Researcher: The target is a RelE/ParE family toxin of a type II toxin-antitoxin system, from a Gammaproteobacteria bacterium: MSVEWEPSATAELVEHVVDYAERYDPVVAYRIYDDVRERAEILDDQPRLGRPGRVRGTREFVVTGTPFILVYQVESSTVRMLRVLHGHQQWPSD

The starting design is an antibody Fv: VH: QVQLVESGGGVVQPGRSLRLSCAASGFTFSYYEMHWVRQTPDRGLEWVAIIYGGGGDKFYADSVKGRFTISRDNYKNTLYLQMNSLRAEDTAVYFCAREEPDYGGYFLIGYWGQGTLVTVSS VL: DIQMTQSPSTLSASVGDRVTITCRASQSILKFLAWYQQKPGKAPKLLIYKAKNLHTGVPSRFSGSGSGTEFTLTISGLQPDDFVTYYCLQEINLYTFGQGTKVEIK

Predicted starting complex, target first:
């Protein structure tokens, strides 16, 4: 399978990492960004590793060691990243 | 100075309930993900649950899912573990723990309390 | 769920020895493994994170290696304070500890 990121999920990851990096330097921000994307790649082999999500048809993967949660969907040949939540956020909001 | 003080442990019969508390001080409690971790001499360390700083997101080990509830009160700087339907296997020292940032921005279970003993007598 | 198998359960050694503790994951955890040390009656202390990175203040005689499913903690030149218990912890999806390895003086 392949892992694909919706543009909104990529934007959320960037936003969260930038906010995170305000407590640390930009090198830390790049490392966290890379670590989250690298960890998401394990889902191509283990797409059911995340729990059934709060939204029907989604799964949620805790990025351990960060406050981030990936919301994703398993399609026939693709694992699709839909959202990057901060654990302090209420979700779903709609 | 960071302090985590667990309380509420004791001896309880199987099938009963017990509520653990962890009083936190020396840091902005609402900013940190908090954990419960338990330990027995024969099974060692077992991660039990995490709750995120906002108090909404919670995750549990399979061994306690459906029986235990983690919660927090950010106004009282207190973490809780409600333990229902207790079993002999739940006998352990229960630690409250805070995620700790490292220099790489990666969080780890880094600051631990002294623990509180729960004994489920058969 | 990811299972972590740690070996050996008990290890006998002398001061100055080099010892190796192994941790195996039931499925790939990439590099997201930590090693903890625990002295009797104390809370666990982090030694190594992301398989090979020494946590601040940890002596250089501790080293970690591995990725995927197989990981090792090596202690070169055991000191008296090192005769305690060690745990691995997977950190890729929530948390799972290994069963622990007690290092005992021979």
């Amino acid at each position: 399978m392949s892992v694909e990121w919706e543009p909104s999920a990529t934007a959320e990851l960037v936003e969260h990492v930038v906010d995170y990096a305000e407590r640390y330097d930009p090198v830390v921000a790049y490392r966290i960004y890379d670590d989250v994307r690298e960890r998401a790649e394990i889902l191509d082999d283990q797409p059911r590793l995340g729990r059934p999500g709060r939204v029907r048809g989604t799964r949620e993967f805790v990025v351990t060691g960060t406050p981030f949660i990936l919301v994703y969907q398993v399609e026939s040949s693709t694992v699709r990243m839909l959202r990057v939540l901060h654990g302090h956020q209420q979700w779903p909001s709609d | 100075q960071v302090q985590l003080v667990e309380s509420g442990g004791g001896v309880v019969q199987p099938g009963r309930s017990l509520r653990l508390s962890c009083a936190a001080s020396g840091f902005t409690f609402s900013y940190y993900e908090m954990h419960w971790v338990r330990q027995t001499p024969d099974r060692g360390l077992e991660w039990v649950a995490i709750i995120y700083g906002g108090g909404g997101d919670k995750f549990y080990a399979d061994s306690v899912k459906g029986r235990f509830t983690i919660s927090r009160d950010n106004y009282k700087n207190t973490l809780y573990l409600q333990m229902n339907s207790l079993r002999a296997e739940d006998t352990a020292v229960y630690f409250c723990a805070r995620e700790e940032p490292d220099y790489g921005g990666y969080f780890l279970i880094g600051y631990w309390g002294q623990g509180t003993l729960v004994t489920v007598s058969s | 769920d990811i299972q972590m198998t740690q070996s050996p359960s008990t290890l006998s050694a002398s001061v100055g020895d080099r010892v190796t503790i192994t941790c195996r994951a039931s499925q790939s955890i990439l590099k997201f493994l930590a090693w903890y040390q625990q002295k009797p009656g104390k809370a666990p202390k982090l030694l190594i994170y992301k398989a090979k990175n020494l946590h601040t203040g940890v002596p250089s005689r501790f080293s970690g290696s591995g990725s995927g499913t197989e990981f090792t903690l090596t202690i070169s030149g055991l000191q008296p304070d090192d005769f305690v218990t060690y745990y691995c912890l997977q950190e890729i999806n929530l948390y799972t500890f290994g069963q622990g390895t007690k290092v005992e003086i021979k």

How does it sit?

Modeller: The light chain lies against the target helix bearing D35, E38, R39 and I42 and reaches L49, F61 and T64. The heavy chain covers R54, G65, I69 and H88. Binder residues carry H: or L: for heavy or light, target residues have no prefix, and numbering is sequential along each chain. All structures and outcomes here are predictions, and real binding may differ.

Researcher: The first step is L:L94M. This CDR-L3 leucine rests on V62, and its backbone hydrogen-bonds to T64. Would that mature affinity?

Modeller: No, predicted affinity erodes sharply, and the starting design remains the baseline. The variant has no reliable pose. Perhaps the longer, more flexible methionine cannot match the branched leucine's fit against V62.

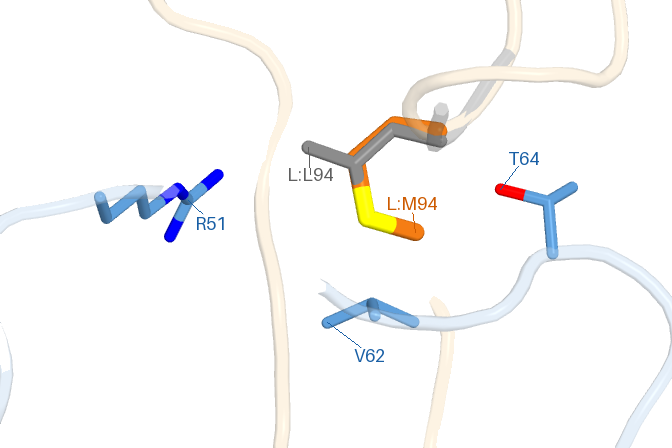
L:L94M beside target R51, V62 and T64, with the old side chain gray, the new one orange and the target's residues blue. Dashes in these pictures mark polar contacts in a single prediction; the discussion ignores those that don't recur across predictions.

Researcher: H:Y103, in CDR-H3, only grazes V28 and R31. Does H:Y103L lose affinity?

Modeller: No, predicted affinity is preserved. Leucine makes no lasting contact, so the ring probably contributes little. The baseline stays.

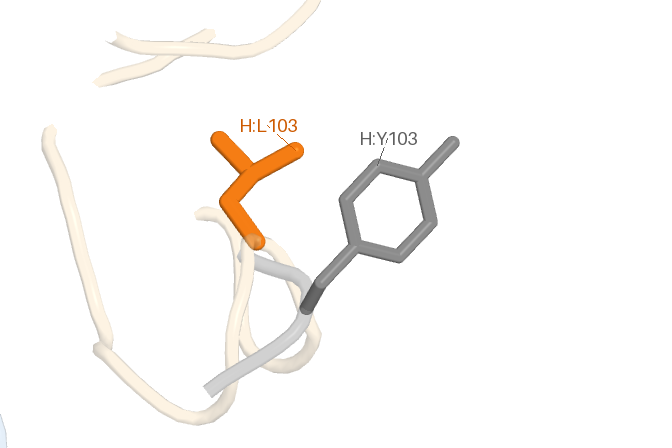
H:Y103L, with no target residue near enough to draw.

Researcher: L:F32, in CDR-L1, lies against R39. Give me a call on L:F32Y: keep, cut, or indifferent?

Modeller: Keep; predicted binding improves, making this the baseline. Tyrosine still lies on R39 and adds a hydrogen bond to E38, while L:N93 gains one to the V62 backbone. The hydroxyl likely suits this charged helix face.

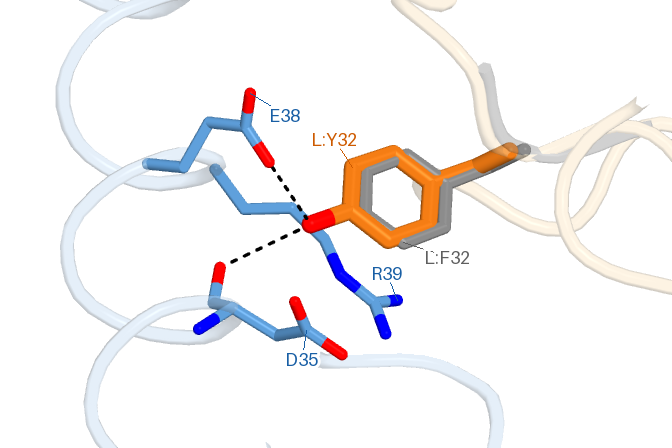
L:F32Y with target D35, E38 and R39.

Researcher: Next come H:S30V and H:F107P together. The CDR-H1 serine brushes H88. The CDR-H3 phenylalanine contacts G65 and P67 and shares a backbone hydrogen bond with G65. The effect?

Modeller: Negative, and strongly so in the prediction, with no dependable pose. Both are dropped. Proline lacks a backbone NH and restricts the loop, which could break the pairing with G65, though neither edit can be blamed separately.

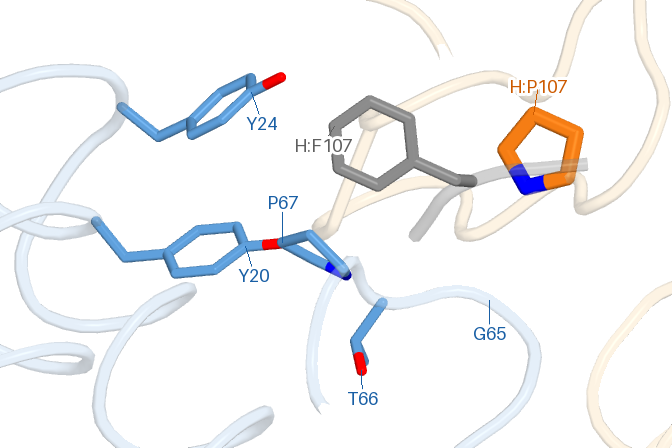
H:F107P with target Y20, Y24, G65, T66 and P67.

Researcher: L:I92, in CDR-L3, nestles against R39 and I42, with a backbone hydrogen bond to R39. Would L:I92Q be expected to raise or lower binding?

Modeller: Lower it, most likely by a lot, so isoleucine stays. No trustworthy pose emerges. A polar amide is probably a poor partner for I42 and the aliphatic stretch of R39.

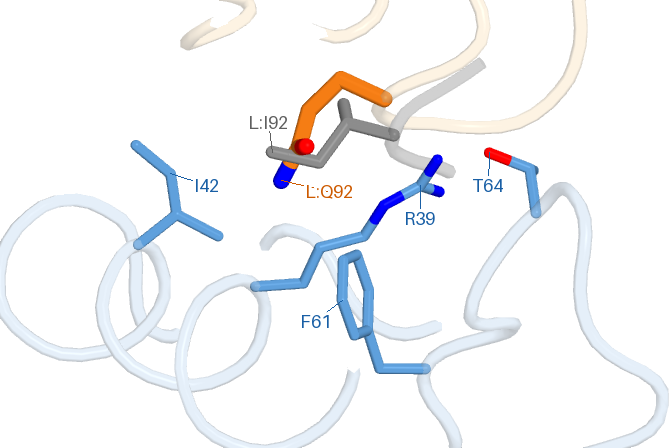
L:I92Q with target R39, I42, F61 and T64.

Researcher: L:I29, in CDR-L1, has no consistent target contact. Would L:I29M be a step backward?

Modeller: No, more like standing still in the prediction, and it isn't carried forward. Methionine makes no regular contact either, and the loop seems to accommodate both hydrophobic residues.

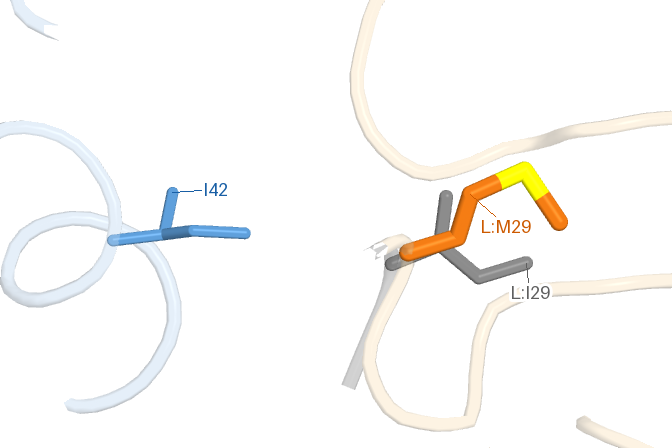
L:I29M near target I42.

Researcher: Now L:Q27V with L:Y32N, both in CDR-L1. The glutamine lies against Q46 and hydrogen-bonds to it, while the tyrosine bonds to E38 and leans on R39. Does the pair mature affinity?

Modeller: Yes, predicted affinity rises greatly, and both enter the baseline. Valine still touches Q46, asparagine only skims D35 and R39, and L:L30 gains contact with R39. Yet both old hydrogen bonds go, as do the L:K31 salt bridge to D35 and L:N93's packing on L49, and L:K50 ends up near the like-charged R39. These contacts don't explain the gain. Smaller side chains may let the loop settle better, but the credit belongs to the pair.

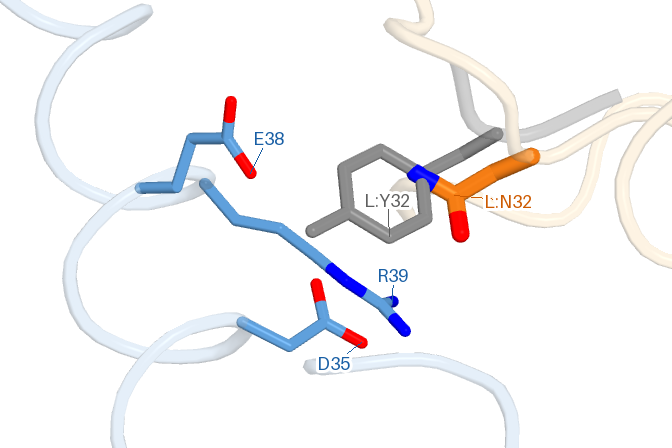
L:Y32N with target D35, E38 and R39.

Researcher: L:N93, in CDR-L3, sits against F61 and hydrogen-bonds to the V62 backbone. Does L:N93D lose affinity?

Modeller: Yes, predicted affinity falls steeply, so asparagine stays. The variant finds no convincing pose. Aspartate has nearly the same shape, but its side chain cannot donate a hydrogen bond to a backbone carbonyl, and burying its charge beside F61 is likely costly.

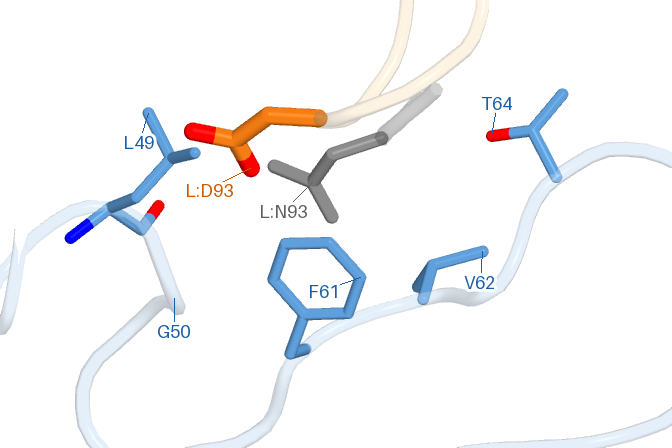
L:N93D with target L49, G50, F61, V62 and T64.

Researcher: L:I92 still touches R39 and I42, with its backbone bonded to R39. Keep, cut, or indifferent on L:I92L?

Modeller: Keep; modelled binding improves, and leucine joins the baseline. It retains those contacts and also reaches F61. Branching one carbon farther out seems to fill this hydrophobic patch better, without the polarity glutamine brings.

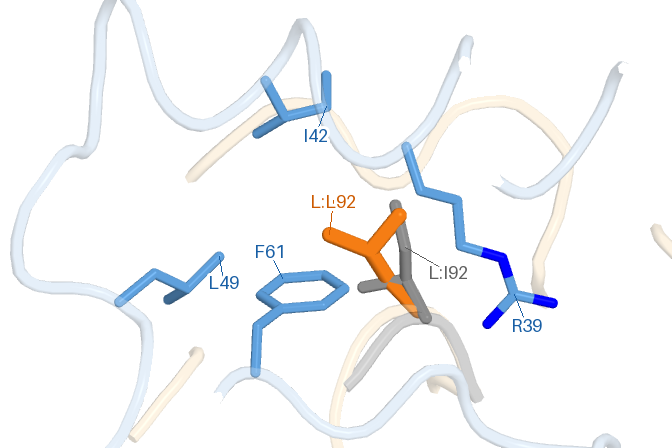
L:I92L with target R39, I42, L49 and F61.

Researcher: L:V27 rests against Q46. What's the effect of L:V27Q, which restores the starting residue?

Modeller: Strongly negative, as predicted, with no reliable pose, so valine stays. That suggests valine matters in the earlier pair. Glutamine does bond to Q46 in the starting design, so the preference for a nonpolar residue may depend on the edits around it.

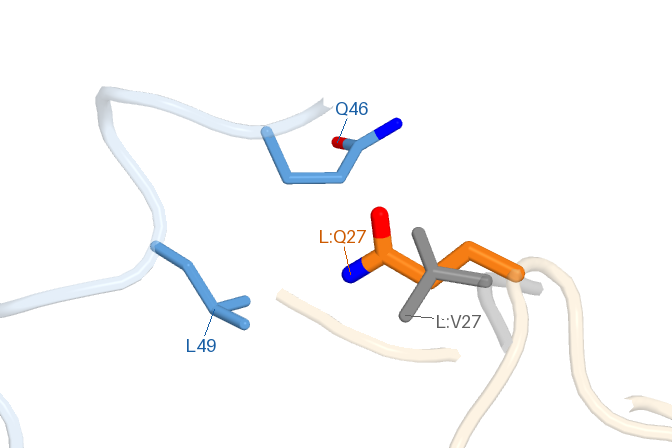
L:V27Q with target Q46 and L49.

Researcher: In this baseline, H:F107's one steady contact is its backbone bond with G65. Would H:F107L raise or lower binding?

Modeller: Neither; computed binding is about unchanged, and phenylalanine stays. Leucine keeps the bond and touches G65 and T66, while L:L92 loses contact with F61. The backbone seems to matter more than the ring, which also fits the result with proline.

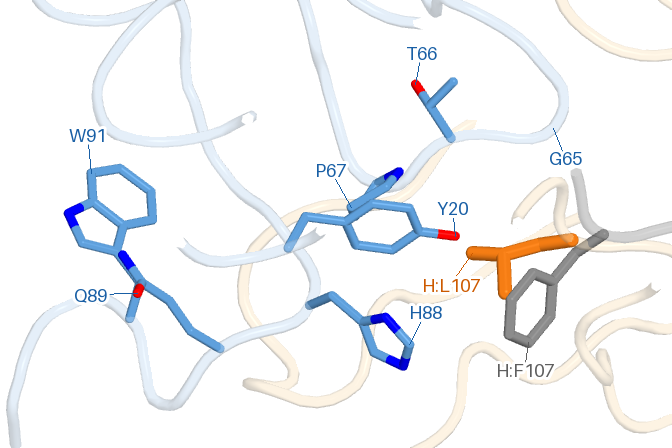
H:F107L with nearby target residues, including Y20, G65, T66 and P67.

Researcher: H:D57, in CDR-H2, forms a salt bridge with R54 and touches I69. Would H:D57T be a step backward?

Modeller: No, a predicted step forward, and it becomes the baseline. Threonine lies against R54 and hydrogen-bonds to both it and the G87 backbone. H:Y52 also gains contact with H88, and the H:G53 backbone bonds to that histidine. A small neutral hydroxyl residue apparently seats the loop well enough to outweigh the lost salt bridge.

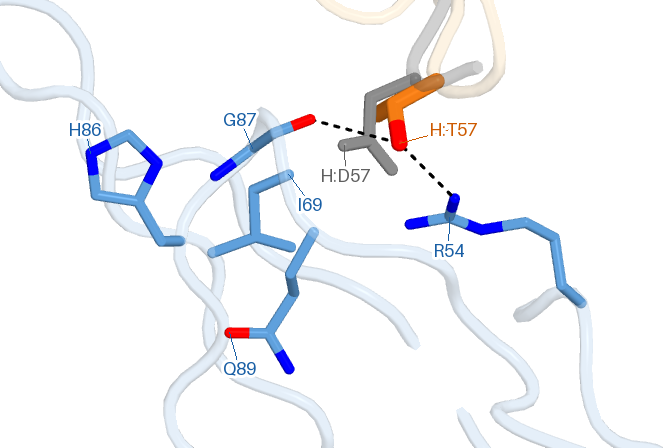
H:D57T with target R54, I69, H86, G87 and Q89.

Researcher: H:Y31, in CDR-H1, just brushes H88. Would H:Y31F mature affinity?

Modeller: No, predicted affinity stays flat, and tyrosine remains. Phenylalanine touches H88 just as lightly, so the hydroxyl appears to add little.

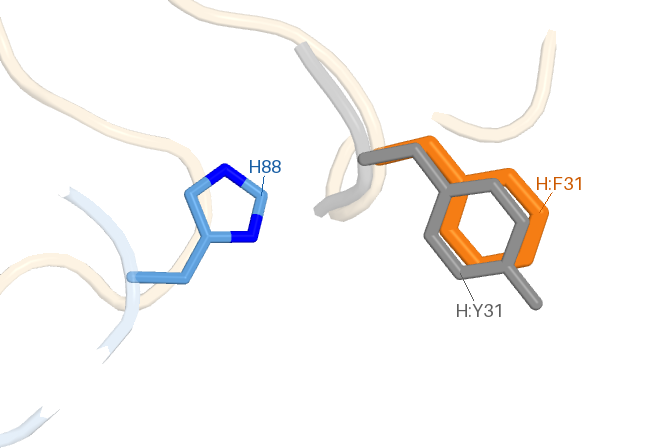
H:Y31F near target H88.

Researcher: L:S28, in CDR-L1, makes only glancing contact with I42. Does L:S28P lose affinity?

Modeller: No, affinity is expected to hold, and the baseline is unchanged. Proline makes the same faint contact, and this peripheral spot seems to tolerate its rigid backbone.

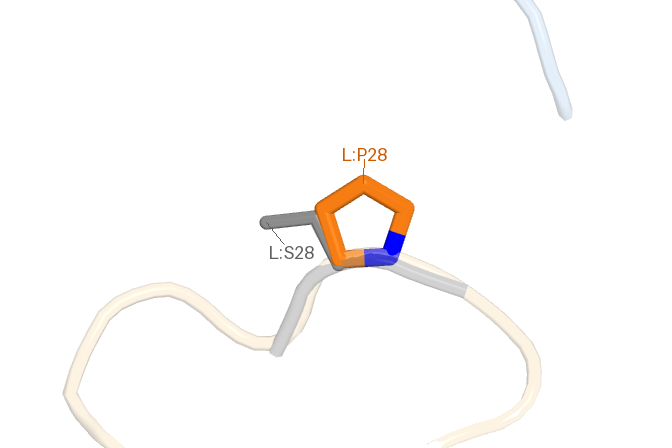
L:S28P, with no target residue close enough to show.

Researcher: Take H:G104W with L:L92M. The CDR-H3 glycine's backbone bonds to R31. The leucine contacts R39, I42 and F61, with its backbone bonded to R39. Your call?

Modeller: Indifferent; predicted binding is flat, and neither is adopted. Tryptophan lies against R31 in place of the hydrogen bond. Methionine keeps the R39 and I42 contacts but misses F61. Nearby, L:N93 gains a backbone bond to T64 and L:L30 loses I42. Gains and losses may cancel, but the separate effects are unknown.

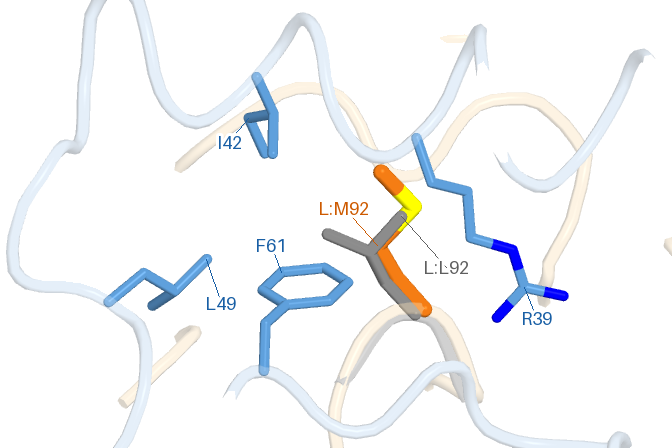
L:L92M with target R39, I42, L49 and F61.

Researcher: H:F59, in CDR-H2, spreads across R51, E60, V62 and I69. The effect of H:F59K?

Modeller: Negative, by prediction, so phenylalanine stays. Lysine forms a salt bridge with E60 and still touches V62, but loses R51 and I69, although H:T57 now reaches I69. An exposed charge pair probably cannot repay the loss of a broad ring over this partly hydrophobic surface.

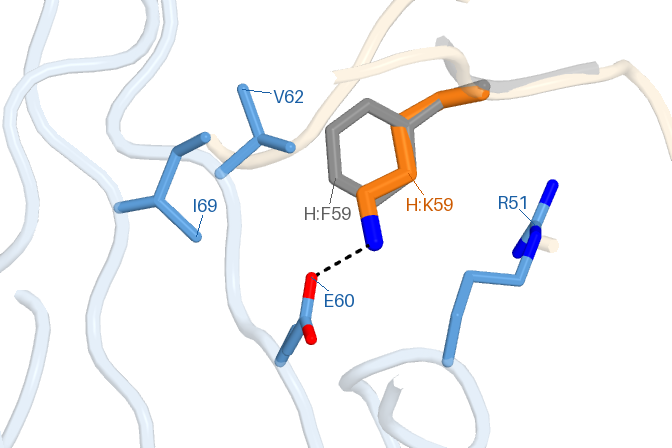
H:F59K with target R51, E60, V62 and I69.

Researcher: H:S30 grazes H88, and L:V27 rests on Q46. Would H:S30F with L:V27L raise or lower binding?

Modeller: Neither; the prediction is about level, and the baseline stands. Phenylalanine hardly touches H88, and leucine still meets Q46. H:F59 loses contact with R51 and L:L92 with F61, while H:K65 no longer sits near the like-charged R51. The result fits a nonpolar preference at L:27. Tolerance of a large residue at H:30 also hints that proline was the problem in the earlier H:S30V and H:F107P pair.

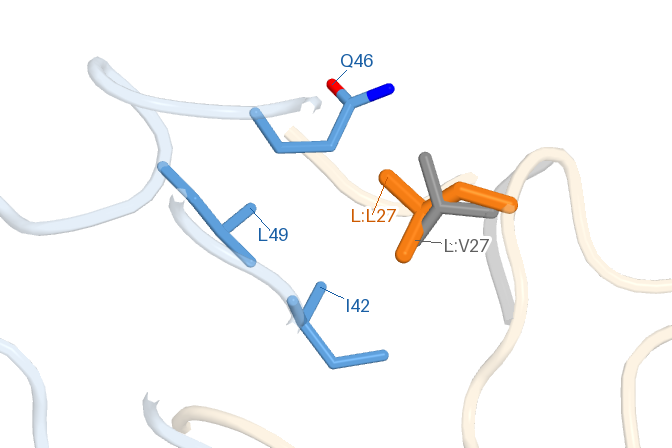
L:V27L with target I42, Q46 and L49.

Researcher: Which design comes out best overall?

Modeller: The one carrying H:D57T, L:Q27V, L:F32N and L:I92L. It has a confident modelled interface and is predicted to bind far better than the start: VH: QVQLVESGGGVVQPGRSLRLSCAASGFTFSYYEMHWVRQTPDRGLEWVAIIYGGGGTKFYADSVKGRFTISRDNYKNTLYLQMNSLRAEDTAVYFCAREEPDYGGYFLIGYWGQGTLVTVSS VL: DIQMTQSPSTLSASVGDRVTITCRASVSILKNLAWYQQKPGKAPKLLIYKAKNLHTGVPSRFSGSGSGTEFTLTISGLQPDDFVTYYCLQELNLYTFGQGTKVEIK

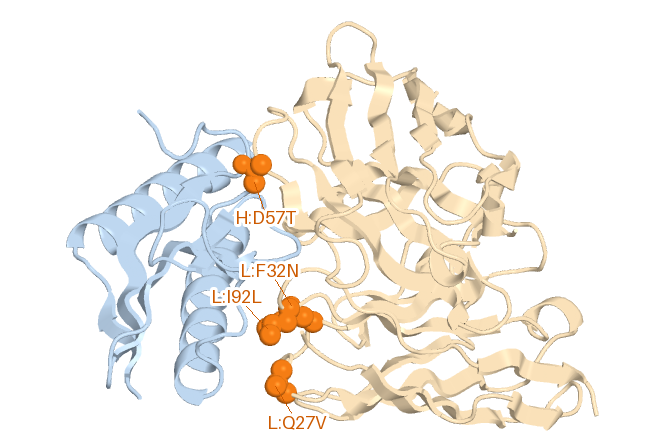
The final complex, with the target pale blue, the binder pale orange and the side chains that differ from the start as orange spheres.

Researcher: So what does this target want from a binder?

Modeller: The predictions favor a closely fitted CDR-L3: leucine at L:92 against R39, I42 and F61, a neutral asparagine at L:93 bonding to the target backbone, and leucine at L:94 on V62. In CDR-L1 they favor a nonpolar residue at L:27 beside Q46, together with asparagine at L:32, which hydrogen-bonds to R39 in the final model.

On the heavy chain, they favor threonine at H:57 between R54 and G87, an aromatic ring at H:59 over V62 and I69, and a residue at H:107 whose backbone can pair with G65. The peripheral H:30, H:31, H:103, L:28 and L:29 appear to offer little with the residues tried.

They disfavor glutamine at L:92 or, in the improved design, at L:27, along with aspartate at L:93, methionine at L:94, lysine at H:59 and probably proline at H:107. Despite the target's many charges, snug packing and neutral hydrogen bonds fare better in these models than added charge.